We start from a 63-residue minibinder, two helices joined by a loop, set against the enzyme 2-amino-4-hydroxy-6-hydroxymethyldihydropteridine pyrophosphokinase from Gammaproteobacteria. None of these binders has been made or tested; every structure and outcome is computed.

Target: MRTEVYIALGSNLNSPPRQVQRAISSLARLPETKLIHTAPWYRSRAIGPGKQADYINTVVSIATALTPRQLLRELQAIENQQGRKRVVRWGPRSIDLDILLFGKRTIKSKILTIPHPHLTRRNFVIYPLADIAPDLVLPDTTSVQKLLANTCAEGIVRLKAGETLGSTG

Starting binder: MTLEEKMKEISQEAWDETLQKVREKHGLNEGGFYPEAAFREYERLYDEWMDREVGAWLKEQAQ

Modelled complex:
């Protein structure tokens, strides 16, 4: 039986979009796993004093027969592989992969907390999550629509995907 | 300013400039899937930008 799981992806803007694209492809190839939805990408801009790097953020859903611990190990392996193989010579950062939700489960352990502890406070997670799962309800009965209504989009920009209009093909 | 801090600054400029050129050439929006050829061109242009700008900064520090 496969469980619906939501995964947040984040990569520093100093890295090319290839890190996010490669990680999505790797997730689709996990054992006992199918990629279901991919949200639009968002750019997260620094707000406040000082200069901070921008991030590219998105959320995907998968259907997996892996256990939460098995999935965590697979995500860590993807992060390590992308950290070992640089996309560009000067690239500053790899990819971060976080389990947001694992079906309706609640898990609190030293290595894994589900729902993800920062899910409800991060607009760059809430917005892409709502894009692909607008009717989702968290294990504590909080709806994604309620989270979205209580969250400001300040500091993030939804990126348009694909080819520009007018392309043939 | 440290080398790491300067590289982050230059990298942001490189990202903005080189990806914009690649997107325009290939007719791509800012997000989403890029063709492999576009990634190869971006990687080359990004590395050239970084080599030039970081190299120039290091020469200034040595003088």
């Amino acid at each position: 039986m496969r469980t619906e799981v939501y995964i947040a992806l984040g990569s520093n803007l100093n890295s090319p979009p290839r890190q996010v694209q490669r990680a999505i492809s790797s997730l689709a190839r996990l054992p006992e796993t199918k990629l279901i939805h991919t949200a639009p990408w968002y750019r997260s801009r620094a707000i406040g004093p000082g200069k901070q790097a921008d991030y590219i953020n998105t959320v995907v859903s998968i259907a997996t027969a892996l256990t939460p611990r098995q999935l965590l190990r697979e995500l860590q392996a993807i992060e390590n592989q992308q950290g070992r193989k640089r996309v560009v010579r000067w690239g500053p950062r790899s990819i971060d992969l976080d389990i947001l939700l694992f079906g309706k489960r609640t898990i609190k352990s030293k290595i894994l907390t589900i729902p993800h502890p920062h899910l409800t406070r991060r607009n760059f997670v809430i917005y892409p999550l709502a894009d692909i799962a607008p009717d989702l309800v968290l294990p504590d009965t909080t709806s994604v629509q309620k989270l979205l209504a209580n969250t400001c989009a300040e500091g993030i920009v939804r990126l348009k995907a694909g080819e520009t209009l007018g392309s043939t093909g | 300013m440290t080398l790491e801090e300067k590289m982050k600054e230059i990298s942001q400029e490189a990202w903005d400039e080189t990806l914009q050129k690649v997107r325009e050439k290939h007719g791509l929006n800012e997000g989403g899937f890029y063709p492999e050829a576009a990634f190869r061109e971006y990687e080359r242009l990004y590395d050239e930008w970084m080599d030039r700008e970081v190299g120039a900064w290091l020469k200034e520090q040595a003088q």

The binder's first helix rests Trp15 against target Leu13, Pro16, Pro17 and Ile56. Its loop hydrogen-bonds along the target stretch from Lys160 to Thr164, and its second helix meets target Arg18, Gln21 and Val87 through Trp90. This is our first baseline, and only a variant that outranks the baseline replaces it.

Problem: If we change Asp16 to Phe, do we lose affinity?

Solution: No, we gain a great deal of predicted affinity. On the first helix, aspartate has no lasting contact, whereas phenylalanine lies against target Arg43, Glu163, Thr164 and Leu165, probably burying surface that a small acid cannot. The whole binder shifts, bringing its Leu19 onto target Trp41 and breaking its Gly27 hydrogen bonds to target Thr164. Phe16 joins the baseline.

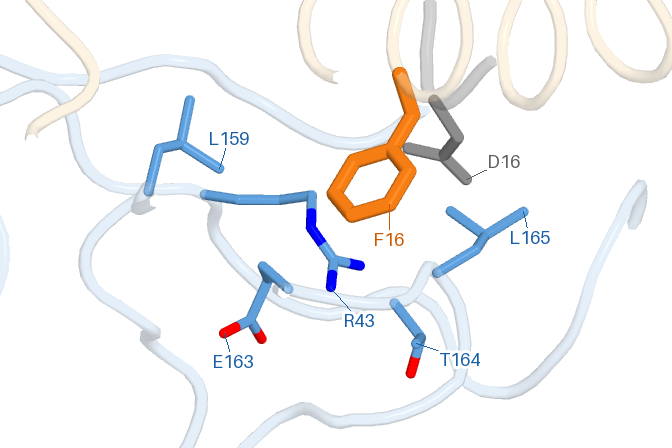
Asp16 to Phe, the old binder overlaid on the new pose, with the old side chain gray, the new orange, and target Arg43, Leu159, Glu163, Thr164 and Leu165 blue. Throughout, dashed lines are the polar contacts of just the one model drawn; some don't hold up in repeat predictions, and the text doesn't count them.

Problem: Does Gly31 to Phe help or hurt?

Solution: It hurts predicted binding badly. This loop glycine pairs its backbone with those of target Trp41 and Leu159, an approach that likely leaves no room for a ring. The variant has no reliable pose, and we keep glycine.

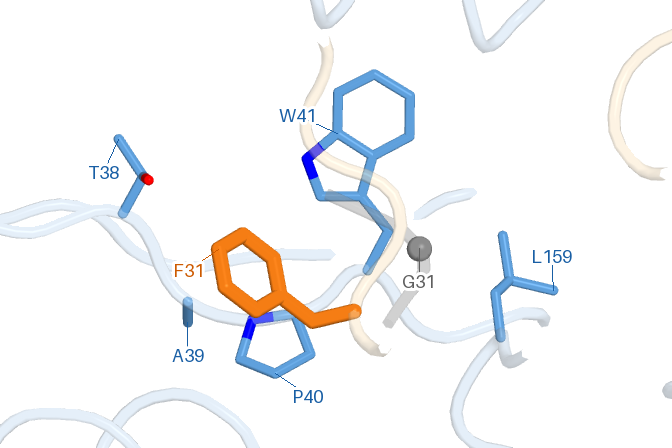
Gly31 to Phe, overlaid on the baseline pose, beside target Thr38 through Trp41 and Leu159.

Problem: Suppose we are considering ordering Gly31 to Ala. Does it bind better or worse than the baseline?

Solution: Far worse; predicted binding drops. With just one added methyl, the binder cannot be placed confidently. The backbone pairing apparently needs glycine's small size or unusual backbone angles.

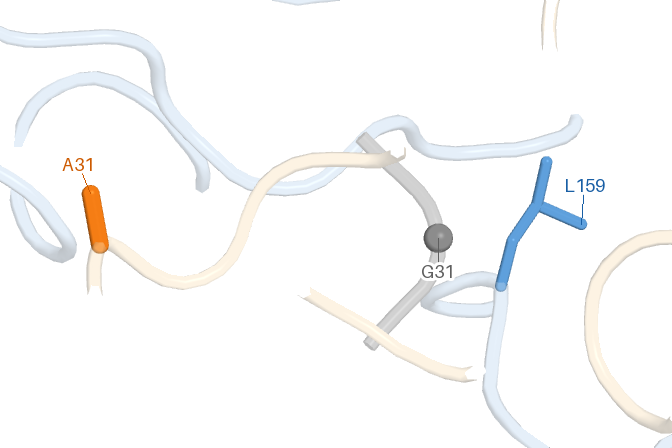
Gly31 to Ala, overlaid on the baseline pose, beside target Leu159.

Problem: If we change Gln20 to Glu and Arg23 to Gln, do we lose affinity?

Solution: Yes, predicted affinity falls steeply. On the first helix, Gln20 touches target Gly162, while Arg23 leans on target Lys160 and hydrogen-bonds to its backbone. The variant finds no convincing pose. Extra negative charge near target Glu163 may be unwelcome, but this round cannot separate the changes.

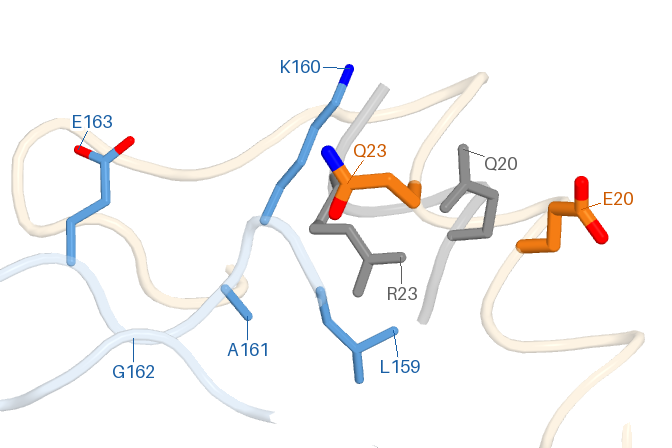
Gln20 to Glu and Arg23 to Gln, with target Leu159 through Glu163.

Problem: Does Glu30 to Leu help or hurt?

Solution: It hurts modelled binding greatly. The loop glutamate forms a salt bridge with target Arg158, while leucine only grazes target Leu159 and Lys160. Binder Phe16 also loses target Glu163, Thr164 and Leu165, suggesting that the charge pair steadies neighboring packing. Glu30 stays.

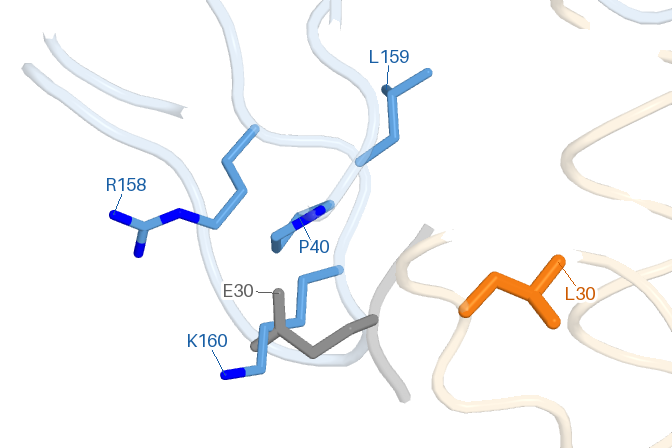
Glu30 to Leu, with target Pro40, Arg158, Leu159 and Lys160.

Problem: Before we order Tyr34 to Leu, should we expect better or worse binding?

Solution: Better; predicted binding improves. This loop position keeps its backbone hydrogen bond to target Gln21 but gives up packing against target Trp41. Binder Gln20 gains a hydrogen bond to the target Lys160 backbone, and binder Phe39 trades target Pro17 for Arg22. The smaller side chain may let the binder settle more comfortably. We carry Leu34 forward.

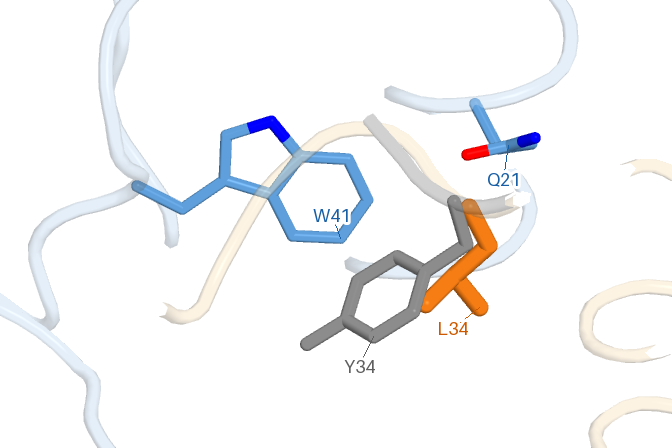
Tyr34 to Leu, with target Gln21 and Trp41.

Problem: If we change Gly31 to Ala on this baseline, do we lose affinity?

Solution: Yes, expected affinity falls sharply. Glycine still pairs with target Trp41 and Leu159, and alanine again leaves the pose uncertain. Leu34 does not seem to relax the requirement.

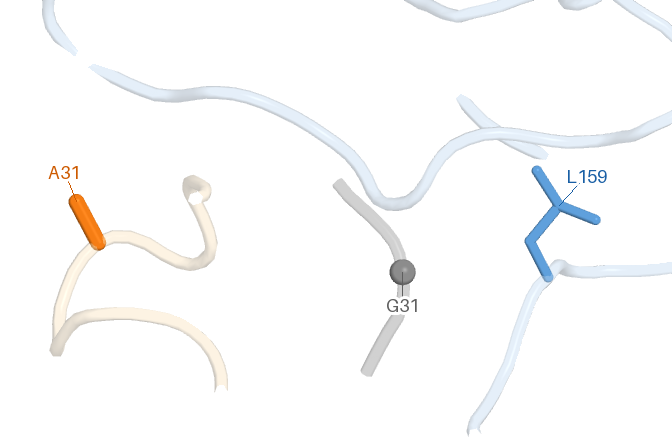
Gly31 to Ala, superimposed on the baseline pose, near target Leu159.

Problem: Do Arg23 to Leu and Asn29 to Pro together help or hurt?

Solution: They help predicted binding. By now Arg23 only brushes target Leu159, whereas leucine makes a nonpolar contact with target Ala161. Proline preserves the loop's backbone hydrogen bond to that alanine and may stiffen the loop. Binder Gln20 adds contacts with target Ala161 and Gly162, and binder Glu30 with target Pro40. Neither change can claim the credit alone, and both enter the baseline.

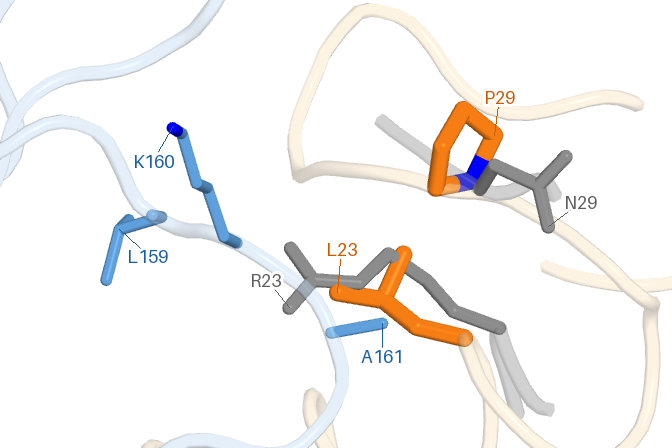
Arg23 to Leu and Asn29 to Pro, with target Leu159, Lys160 and Ala161.

Problem: Say we might order Leu23 to Val with Glu43 to His. Is binding better or worse?

Solution: Much worse, by prediction, with no dependable pose. Valine is shorter, less suited to helices, and may miss target Ala161. On the second helix, histidine cannot reproduce glutamate's salt bridge with target Arg18. Either could be responsible, and we take neither.

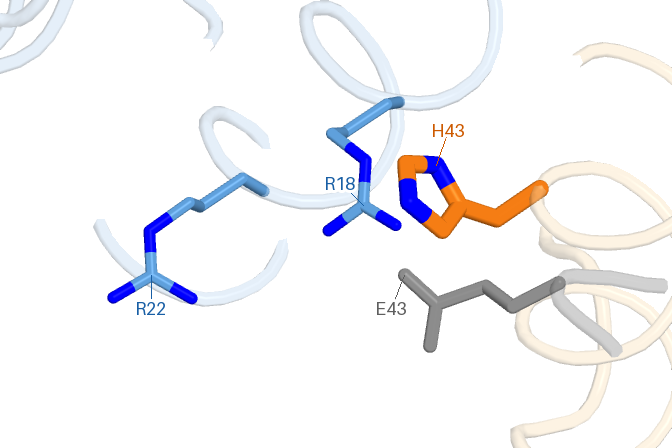
Glu43 to His, with target Arg18 and Arg22.

Problem: If we change Pro29 to Lys, do we lose affinity?

Solution: No, predicted affinity is about the same. Both residues make the backbone hydrogen bond with target Ala161, so proline's ring appears dispensable. With nothing gained, Pro29 stays.

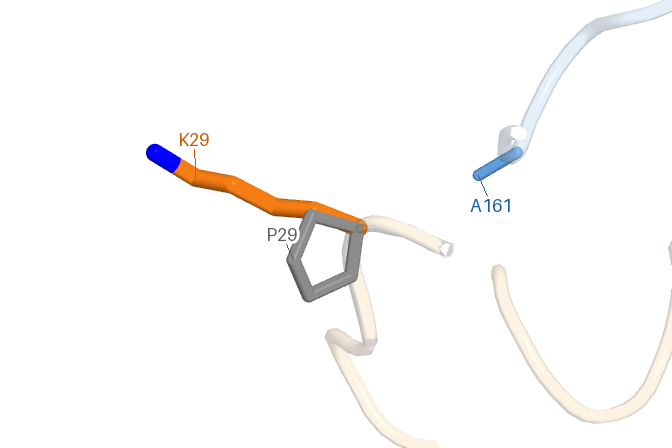
Pro29 to Lys, with target Ala161.

Problem: Does pairing Leu23 to Val with Leu34 to Pro help or hurt?

Solution: It hurts computed binding severely, and no clear pose emerges. Valine may weaken the contact with target Ala161, while proline, rigid and lacking an amide hydrogen, could disrupt the backbone bond to target Gln21. Both rounds containing Val23 fare poorly, but neither isolates it.

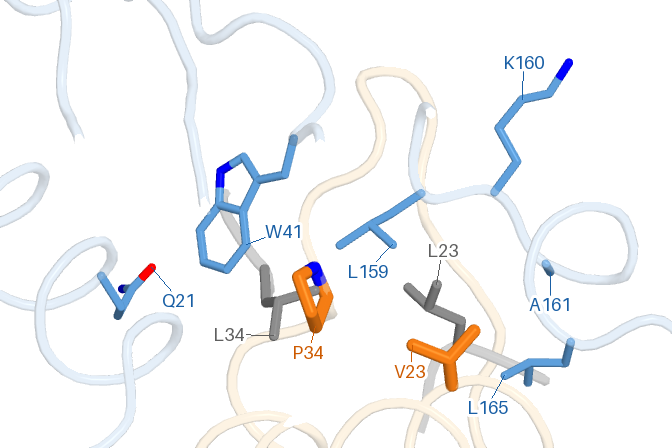
Leu23 to Val and Leu34 to Pro, with target residues including Gln21, Trp41 and Ala161.

Problem: Were we to order Phe33 to Gln, would it bind better or worse?

Solution: Worse; predicted binding drops. The loop's phenyl ring sits against target Gln21, Ile24 and Thr38. Glutamine merely skims these and their neighbors, and binder Phe39 loses target Arg22. This patch seems to prefer a broad nonpolar face, so Phe33 remains.

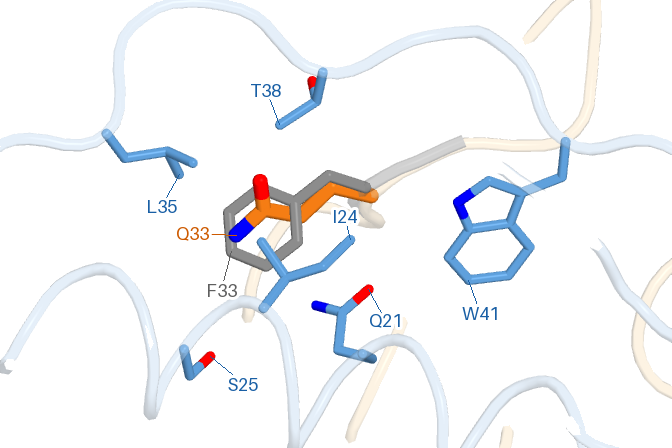
Phe33 to Gln, with target Gln21, Ile24, Ser25, Leu35, Thr38 and Trp41.

Problem: If we change Leu34 to Gly and Tyr42 to Thr, do we lose affinity?

Solution: Yes, predicted affinity falls a long way, and the placement becomes unreliable. Glycine may loosen the backbone that bonds to target Gln21. On the second helix, Tyr42 hydrogen-bonds to target Ser15 and covers target Pro17, a reach threonine probably lacks. We cannot divide the blame.

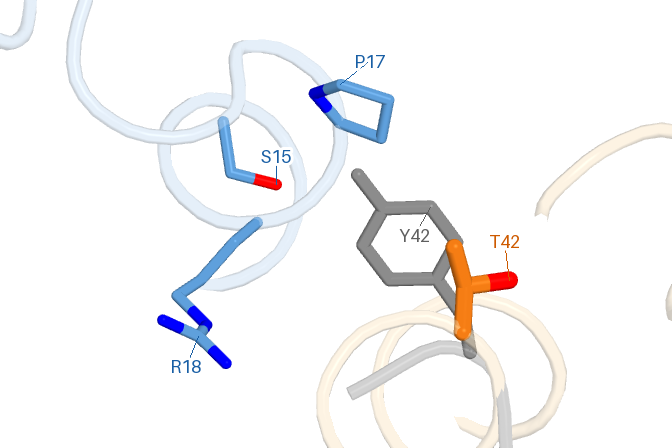
Tyr42 to Thr, overlaid on the baseline pose, with target Ser15, Pro17 and Arg18.

Problem: Does Trp15 to Tyr help or hurt?

Solution: It hurts predicted binding heavily. From the first helix, tryptophan spans target Pro16, Pro17, Arg43, Ile56 and Leu159. Tyrosine yields no trustworthy pose, presumably because one ring cannot fill the space of two. We keep Trp15.

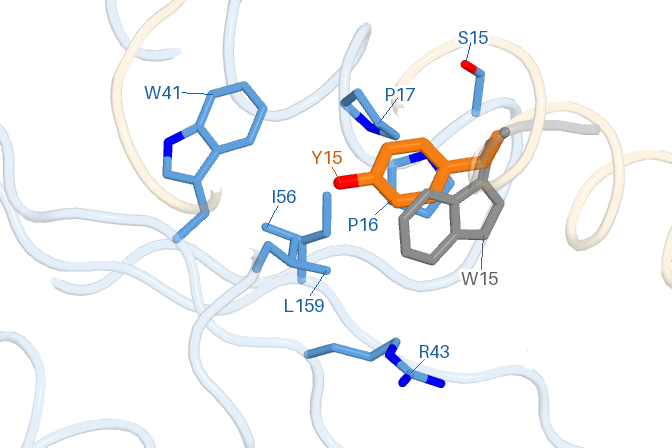
Trp15 to Tyr, overlaid on the baseline pose, with target residues including Pro16, Pro17, Arg43, Ile56 and Leu159.

Problem: We are weighing an order for Tyr42 to Trp. Does it bind better or worse?

Solution: Far worse, as modelled. Tryptophan still touches target Pro17 and adds target Trp41, while binder Gln12 reaches target Asp54, but the hydrogen bond to target Ser15 disappears. Extra packing apparently cannot replace tyrosine's fit and hydroxyl, so Tyr42 stays.

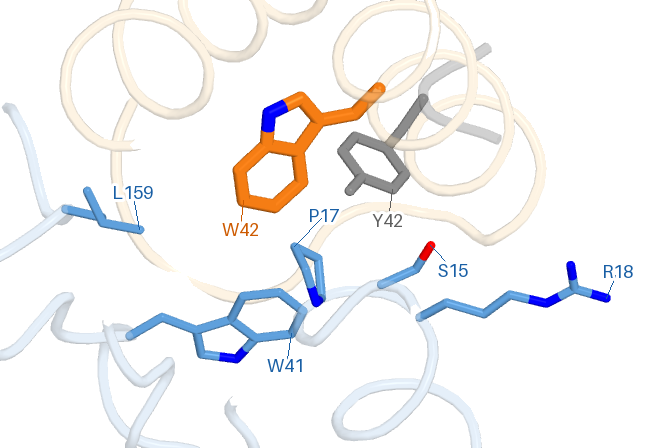
Tyr42 to Trp, with target Ser15, Pro17, Arg18, Trp41 and Leu159.

Problem: If we change Asp47 to Arg, do we lose affinity?

Solution: No, predicted affinity holds roughly level. The second-helix aspartate forms a salt bridge with target Arg18, and arginine finds no stable partner. That bridge may be expendable because binder Glu43 also pairs with Arg18 in the baseline, which we leave unchanged.

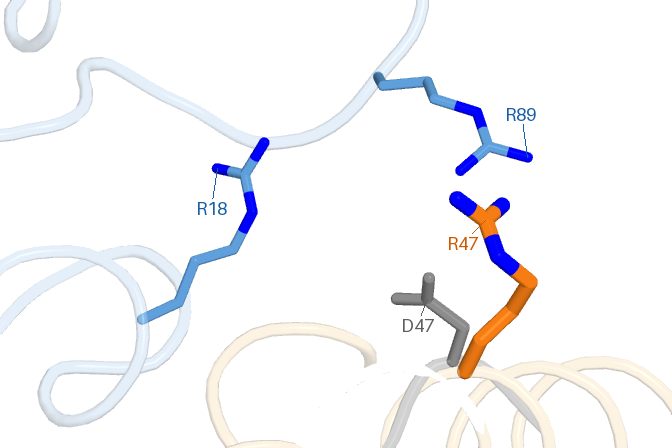
Asp47 to Arg, with target Arg18 and Arg89.

The best design overall carries Asp16 to Phe, Arg23 to Leu, Asn29 to Pro and Tyr34 to Leu. Its interface is confidently modelled, and it is predicted to bind far better than the start.

Final binder: MTLEEKMKEISQEAWFETLQKVLEKHGLPEGGFLPEAAFREYERLYDEWMDREVGAWLKEQAQ

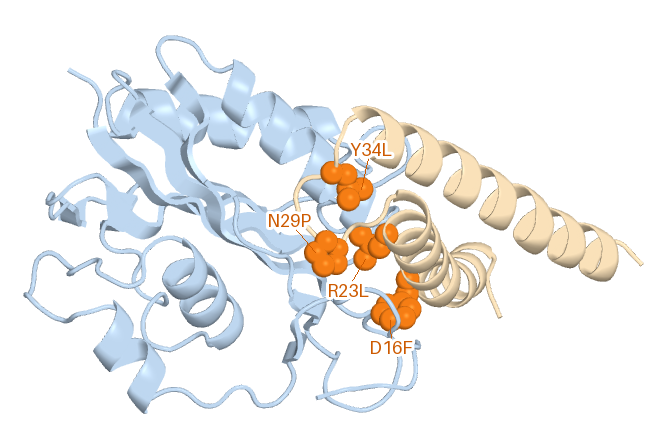
The whole final complex, target pale blue and binder pale orange, with side chains that differ from the start as orange spheres.

What, then, does this target want from a binder? On the first helix, the predictions favor large aromatics: Trp15 against target Pro16, Pro17 and Ile56, and Phe16 against target Arg43 and Leu165. In the loop they favor Gly31 for backbone pairing, acidic Glu30 facing target Arg158, nonpolar Phe33, and leucine over tyrosine at 34. Leu23 and Pro29 are favored as a pair, though lysine serves about as well at 29.

On the second helix, the predictions favor Tyr42, which both packs and hydrogen-bonds. Glu43 facing target Arg18 is sensible to retain, as is Gln20 on the first helix, though neither is varied alone; position 47 tolerates charge reversal. Above all, the predictions argue against adding a side chain at 31, making 30 nonpolar or 33 polar, and treating aromatics as interchangeable at 15 and 42.